# Side-chain preferences of a nanobody against NADH dehydrogenase subunit E

A phenylalanine, lying in a helix between a leucine and a nearby tyrosine, marks the site that this nanobody addresses on NADH dehydrogenase subunit E. Every structure and outcome described here comes from computation, with no binding measurement behind it.

Target sequence: MKKFALGTVMALATVLSAGHASAQTALKDVAHVRDGIIAVGMAYEISEQCDSIRARLFRGYSYLQSLRSHASGLGFSDDEIDAYINDDAEKDRLEGIARAQLVALGAVADDSESYCAVGRAQIAANTRVGWLLR

Starting nanobody: QVQLQESGGGLVQPGGSLRLSCAASGRIPRNHLMSWFRQAPGKEREFVAVAESNGDSAFYADSVQGRFTVSRDDAKNTVYLQMNSLKPEDTAVYYCAITEFGSLGSYRTYWGQGTQVTVSA

Predicted complex (target, then binder):
């Protein structure tokens, strides 16, 4: 007698596990997207605080589009990506991280030259942040 | 907010030239892109050219590269599109756009009303 008549194993568990993650929670955990947005934020802040350094605006725009394409390639819908981009609490959190990283690199609040020094070092090292600056 | 007014469209023969202008007024952001887009009847709006506020850089769609030139007059807050060697397929409504940037590279785009360019014999 064959004992393999138990093909009625529920596939429901696999379906439930696939649909569990929220788009905003999952997308905020994609390091490439998160770290890319932080780098753009750091470059923007340097360009705002330092008069001698300019943001490469089209390069920054194109890079943000590549981050969207990356998220889309991972299976996030346009609606999920738009919800993430428009989440004010998440934007505030990422801005805080960007500022903290600038401080760690030597930026000092209300000291424009400290931002210029950070910007020059990033450009010289050709970091992602420096790549967005000129 | 910022307002955009295009001008300089018209009827021109194949091989001819036109110069479009886009005057920006109101609150003009410090860091911005000024762009030209076009939309032919029954087609989606497509990118044509862009100039950035922070330098001399300009970028073009492949279909217009070498024929069109974008330039800026910062004193007048005006961007121009010089269109040379015009072809019937360049027939479209041409829109000026300005894209402003904020923190984390957030951006918003504002559109002008458009100016008609018609290239026909």
């Amino acid at each position: 007698m064959k004992k393999f008549a138990l093909g009625t194993v529920m596939a429901l568990a696999t379906v439930l596990s696939a649909g569990h993650a929220s788009a905003q929670t999952a997308l905020k955990d994609v390091a490439h997207v998160r770290d890319g947005i932080i780098a753009v934020g750091m470059a923007y802040e340097i360009s705002e605080q330092c008069d001698s350094i300019r943001a490469r605006l089209f390069r920054g725009y194109s890079y943000l589009q590549s981050l969207r394409s990356h998220a889309s390639g991972l299976g996030f819908s346009d609606d999920e990506i738009d919800a993430y981009i428009n989440d004010d609490a998440e934007k505030d959190r990422l801005e805080g991280i960007a500022r903290a990283q600038l401080v760690a690199l030597g930026a000092v609040a209300d000291d424009s030259e400290s931002y210029c020094a950070v910007g020059r070092a990033q450009i010289a090292a050709n970091t992602r942040v420096g790549w967005l600056l000129r | 907010q910022v307002q955009l007014q295009e001008s300089g469209g018209g009827l021109v023969q194949p091989g001819g030239s036109l110069r479009l202008s886009c005057a920006a007024s109101g609150r003009i952001p410090r860091n911005h892109l000024m762009s030209w887009f076009r939309q032919a009847p029954g087609k989606e709006r497509e990118f044509v050219a862009v100039a950035e506020s922070n330098g001399d850089s300009a970028f073009y769609a492949d279909s217009v590269q070498g024929r069109f030139t974008v330039s800026r007059d910062d004193a007048k807050n005006t961007v121009y599109l010089q269109m040379n060697s015009l072809k019937p397929e360049d027939t479209a409504v041409y829109y000026c756009a300005i894209t402003e940037f904020g923190s984390l590279g957030s951006y918003r785009t504002y559109w002008g009303q458009g100016t008609q360019v018609t290239v026909s014999a």

Residues are numbered sequentially along each chain, without an antibody numbering scheme. That phenylalanine is target F58, flanked by L57 and Y61. The nanobody covers these with its three binding loops, while CDR3 also reaches target Y44 and the helix bearing K91 and E95. All swaps are in the nanobody, and each mutant is compared with the parent, the best design up to that point.

## N31->F, S53->N, S103->D and Y107->H

N31 hydrogen-bonds to target E48 and rests on L57, which S53 grazes. S103 contacts target Y44 and E95, while Y107 lies on Y61 and hydrogen-bonds to Q65. The mutant ranks far lower. H107 preserves the tyrosine's contacts and F31 adds target Y44, but D103 places a negative charge near E48 and E95. Repulsion is a plausible cause, though the swaps cannot be separated.

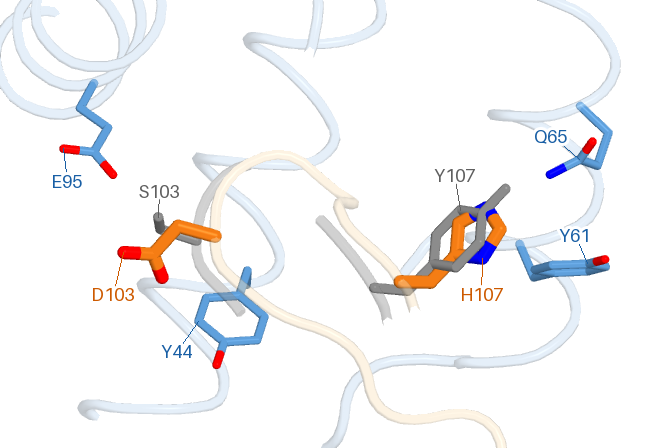
Y107->H and S103->D near target Y44, Y61, Q65 and E95, with old side chains gray, new ones orange and target residues blue. In every panel, a dashed line is a polar contact in that particular model; a bond that most other predictions lack is treated as absent in the text.

## L33->Y, E52->V and G102->T

L33 sits against target L57, F58 and Y61. E52 bonds to the target's L57 backbone and pairs with R134, and G102 brushes Y44. These swaps are expected to reduce affinity sharply, and no reliable binding mode emerges. Valine cannot make glutamate's polar bonds, and tyrosine may crowd position 33.

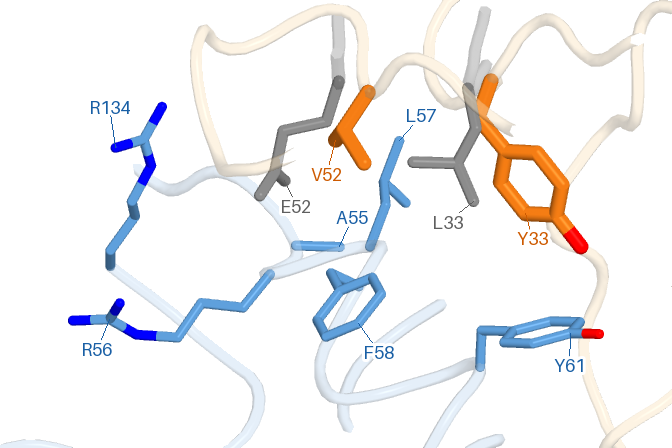
E52->V and L33->Y beside target L57, F58, Y61 and R134.

## V50->I, S53->T, G102->R and L104->T

V50 touches target F58, while S53 and G102 make only glancing contacts. L104 nestles among target I37, K91, L94 and E95. A steep fall in rank follows, with the complex too uncertain to interpret. Threonine may fill the space at 104 poorly, but it is only one suspect.

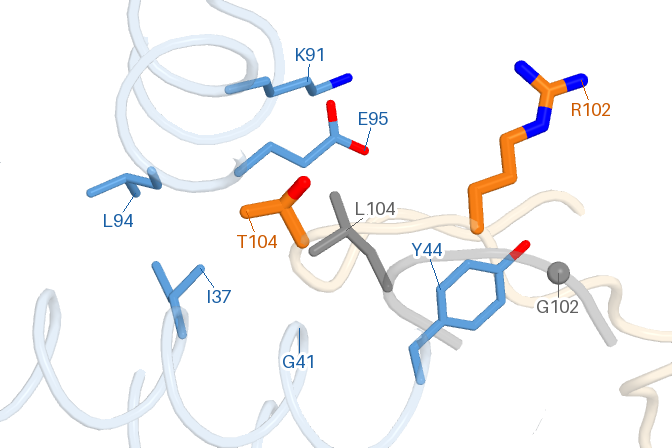
L104->T and G102->R with target I37, Y44, K91, L94 and E95.

## N31->T and V50->L

N31 meets target E48 and L57, and V50 meets F58. The mutant ranks much lower. Its placement is unresolved, so contacts offer no explanation for the cost of two modest swaps.

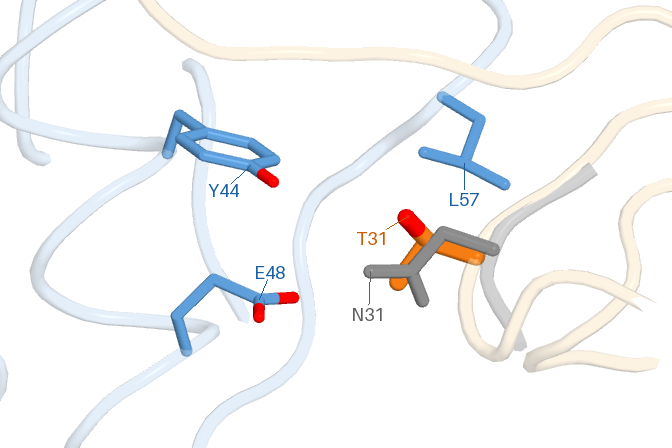
N31->T near target Y44, E48 and L57.

## N31->L and G102->S

Leucine replaces the asparagine bonded to target E48, and serine replaces the glycine skimming Y44. The pair is expected to enhance affinity, and this mutant becomes the parent. L31 gives up the hydrogen bond but bridges target Y44 and L57, and nanobody T99 now reaches Y61. S102 remains marginal, so added nonpolar packing is the likelier explanation.

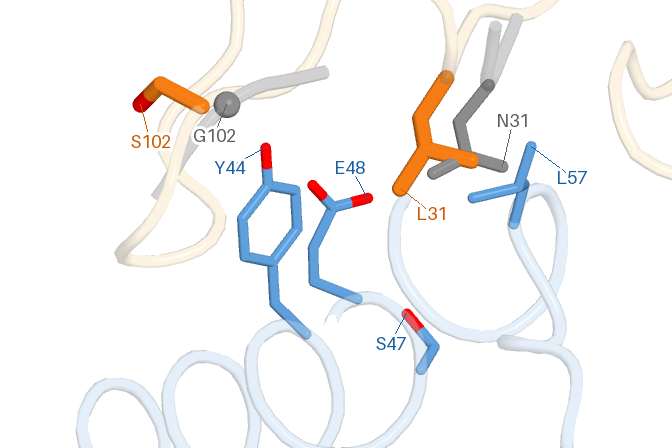
N31->L and G102->S with target Y44, E48 and L57.

## R30->S, N54->D, S102->G and S103->G

R30 forms a salt bridge with target E48, and N54 bonds to the target's A55 backbone and touches L57. Both serines border target Y44, S102 only faintly. The mutant ranks far below the parent. D54 gains a salt bridge with target R54, but N54's contacts and the E48 bridge disappear, and the glycines scarcely engage the target. The new charge pair apparently cannot offset those losses.

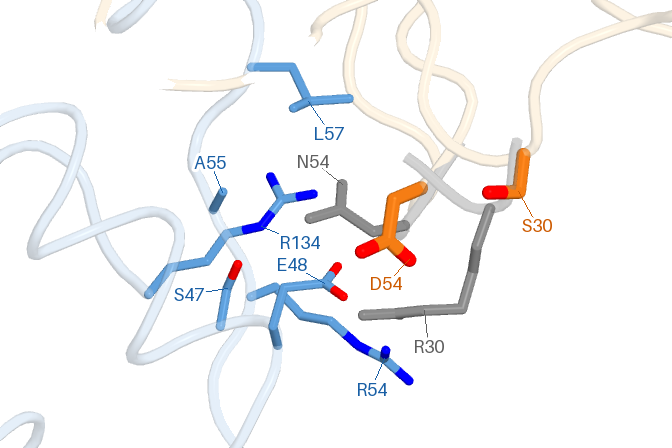
N54->D and R30->S among target E48, R54, A55, L57 and R134.

## L31->I, F59->I and L104->F

L31 spans target Y44 and L57, F59 leans on F58, and L104 occupies the pocket by I37 and L94. Predicted affinity is greatly reduced. I31 loses target Y44, whereas I59 keeps F58. F104 leaves I37 and L94 for target G41, A98 and R99, suggesting that a rigid ring fits the pocket badly. Two CDR2 hydrogen bonds also vanish.

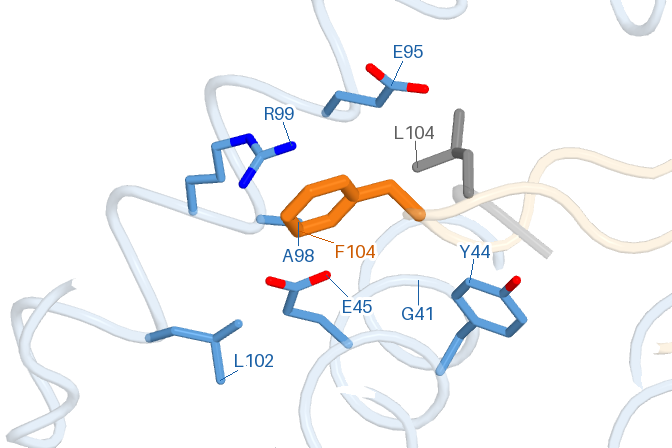
L104->F near target G41, E95, A98 and R99.

## L31->V and Y107->F

L31 contacts target Y44 and L57, while Y107 rests on Y61 and L64 and bonds to Q65. Ranking drops heavily, and no dependable complex is found. Valine shortens the reach at 31 and phenylalanine lacks the hydroxyl for Q65, so either could matter.

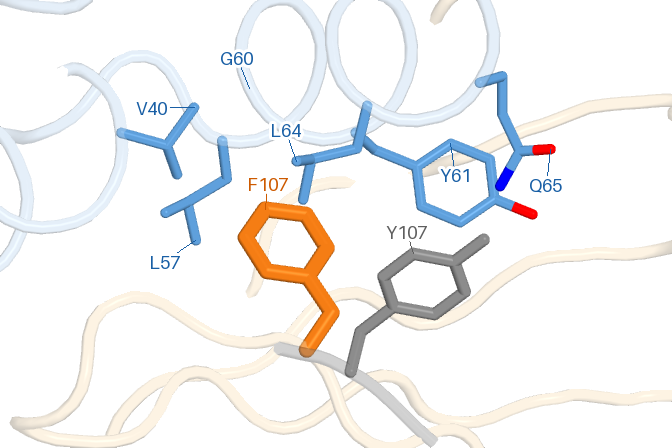
Y107->F beside target Y61, L64 and Q65.

## S102->G and G105->F

S102 just reaches target Y44, and G105 lies loosely by V40 and L64. The mutant ranks about level with the parent, which is retained. F105 finds target I37, I85 and K91, but this extra packing brings no evident benefit.

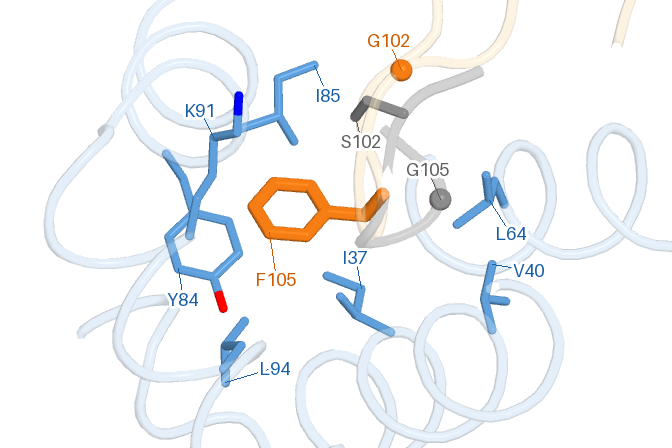
G105->F and S102->G with target I37, V40, L64, I85 and K91.

## S103->P and G105->F

S103 lies against target Y44, and G105 again offers little to V40 and L64. Expected affinity is essentially unchanged, and the parent stays. P103 keeps the Y44 contact, while F105 this time settles on target L64. The ring's position seems to depend on the surrounding loop.

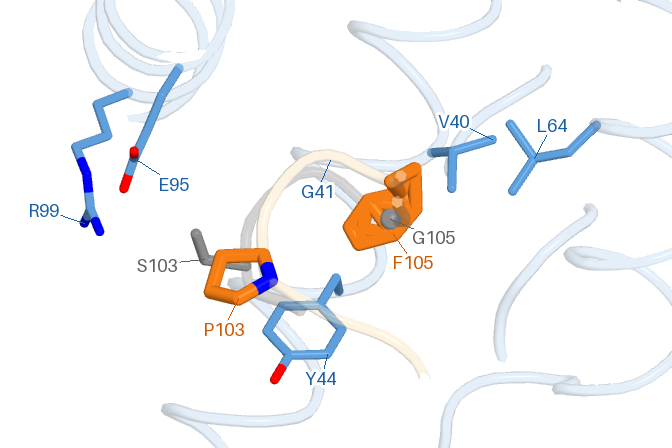
G105->F and S103->P near target V40, Y44 and L64.

## F59->Q and S102->E

F59 lies on target F58, and S102 sits at the edge of Y44. This mutant ranks lower. Q59 still touches F58, and E102 only grazes target K91. A polar amide is probably a poorer partner for F58 than an aromatic ring, although the glutamate may contribute.

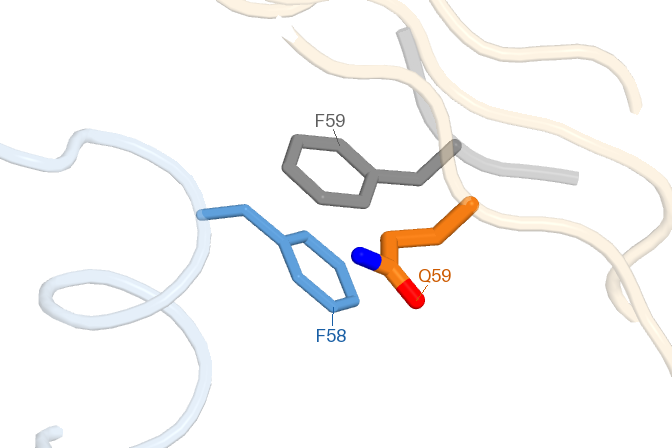
F59->Q against target F58.

## E52->W, S53->Y, G105->F and Y107->L

E52 bonds to the backbone of target L57 and F58 and to R134, while Y107 engages Y61, L64 and Q65. S53 and G105 are barely involved. A large reduction in affinity is expected, and the binding mode is undetermined. Removing two polar anchors while adding bulk to CDR2 could account for it.

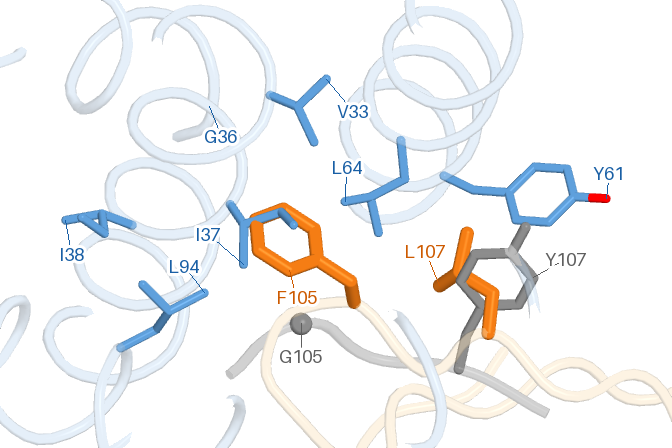
G105->F and Y107->L, with the mutant laid onto the parent's pose, near target I37, Y61, L64 and L94.

## G55->S, S102->G, S103->P and G105->F

G55 has no lasting target contact. The serines adjoin target Y44, and G105 skirts V40 and L64. Together the swaps rank higher, giving a new parent. S55 hydrogen-bonds to target R134, and F105 now lodges among target V40, Y44, A55, L57, G60 and L64. Glycine followed by proline may shape CDR3 to seat the ring, since neither partial combination helped. The new S55 bond could equally contribute.

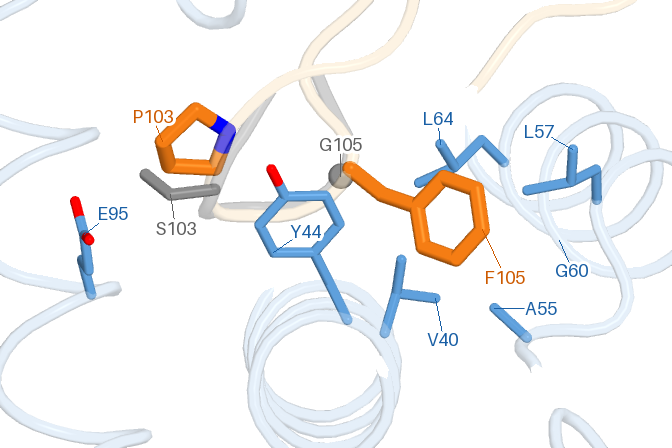
G105->F and S103->P with target V40, Y44, A55, L57, G60 and L64.

## L31->I, L33->M and L104->M

L31 touches target Y44 and L57, L33 covers L57, F58 and Y61, and L104 contacts I37, K91, L94 and E95. Enhanced affinity is predicted, and the mutant is carried forward. M104 keeps leucine's partners and adds target G41 and A98. I31 and M33 each shed a contact, and the nanobody's R30 salt bridge is lost. Flexible methionine plausibly fills the pocket better, though its effect is not isolated.

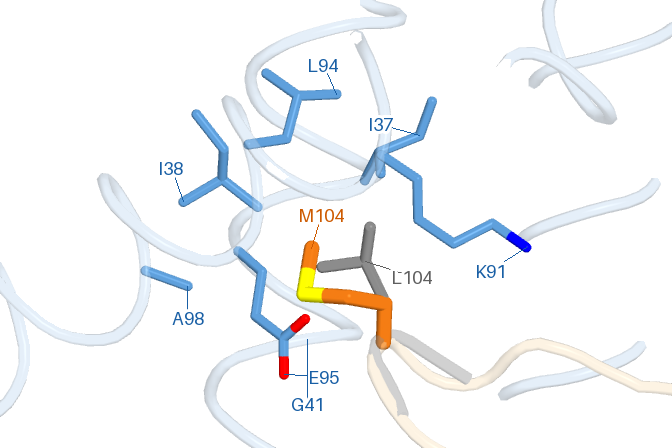
L104->M among target I37, G41, K91, L94, E95 and A98.

## G102->W and Y107->I

G102 skims target Y44, while Y107 lies on Y61 and L64 and bonds to Q65. The result ranks far lower. W102 gains no real contact, and I107 loses the hydrogen bond. The nanobody shifts, pulling M104 off target I37 and L94 and F105 off V40, which probably weakens the CDR3 fit.

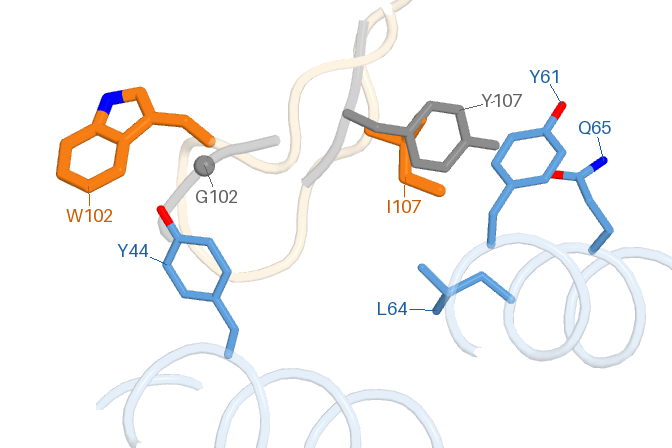
Y107->I and G102->W near target Y44, Y61, L64 and Q65.

## V50->I, M104->R and Y107->V

V50 meets target F58, M104 fills the pocket between I37 and A98, and Y107 contacts Y61, L64 and Q65. The swaps are expected to reduce affinity greatly. I50 keeps F58, but V107 retains only Y61. R104 turns toward target D88 and D92, forming salt bridges close to the like-charged K91. The pose moves and F105 loses several partners, so the bridges seem a poor exchange for packing.

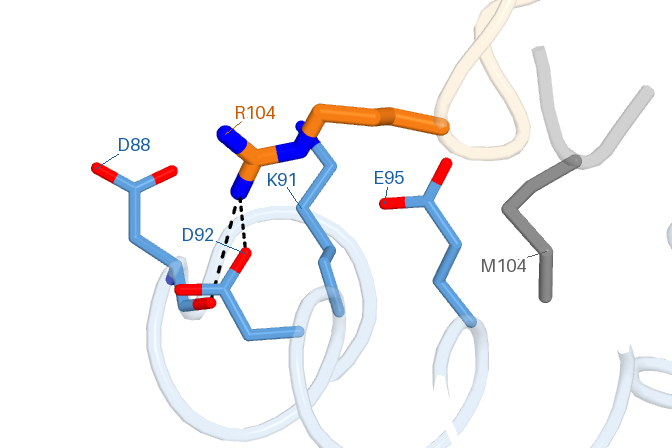
M104->R beside target D88, K91, D92 and E95, with the parent laid onto the new pose.

## What the target favors

The best design carries N31->I, L33->M, G55->S, S103->P, L104->M and G105->F. It ranks far higher than the start, and its interface is predicted with confidence.

Final nanobody: QVQLQESGGGLVQPGGSLRLSCAASGRIPRIHMMSWFRQAPGKEREFVAVAESNSDSAFYADSVQGRFTVSRDDAKNTVYLQMNSLKPEDTAVYYCAITEFGPMFSYRTYWGQGTQVTVSA

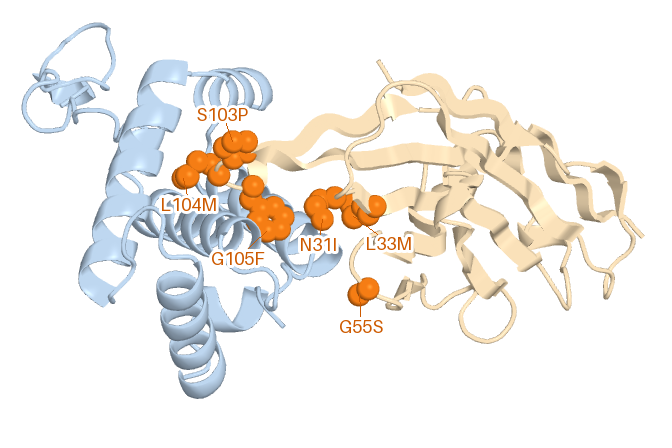
The final complex, with the target pale blue, the nanobody pale orange and side chains that differ from the start as orange spheres.

The predictions favor nonpolar cover for target L57, F58 and Y61, supplied by nanobody I31, M33, F47, V50, F59 and F101. In CDR3 they favor a flexible hydrophobic side chain at 104 and phenylalanine at 105, accompanied by G102 and P103. Polar anchors complete the interface: nanobody E52 and N54 bond to the target backbone, E52, S55 and S57 engage target R134, and Y107 bonds to target Q65.

The predictions disfavor mutants with an acid at 103, a large residue at 102, or a ring, threonine or arginine at 104. Every mutant that replaces V50, E52, F59 or Y107 also ranks lower. Because all swaps come in groups, these remain inferences about individual positions, but they suggest avoiding new salt bridges that come at the expense of existing packing.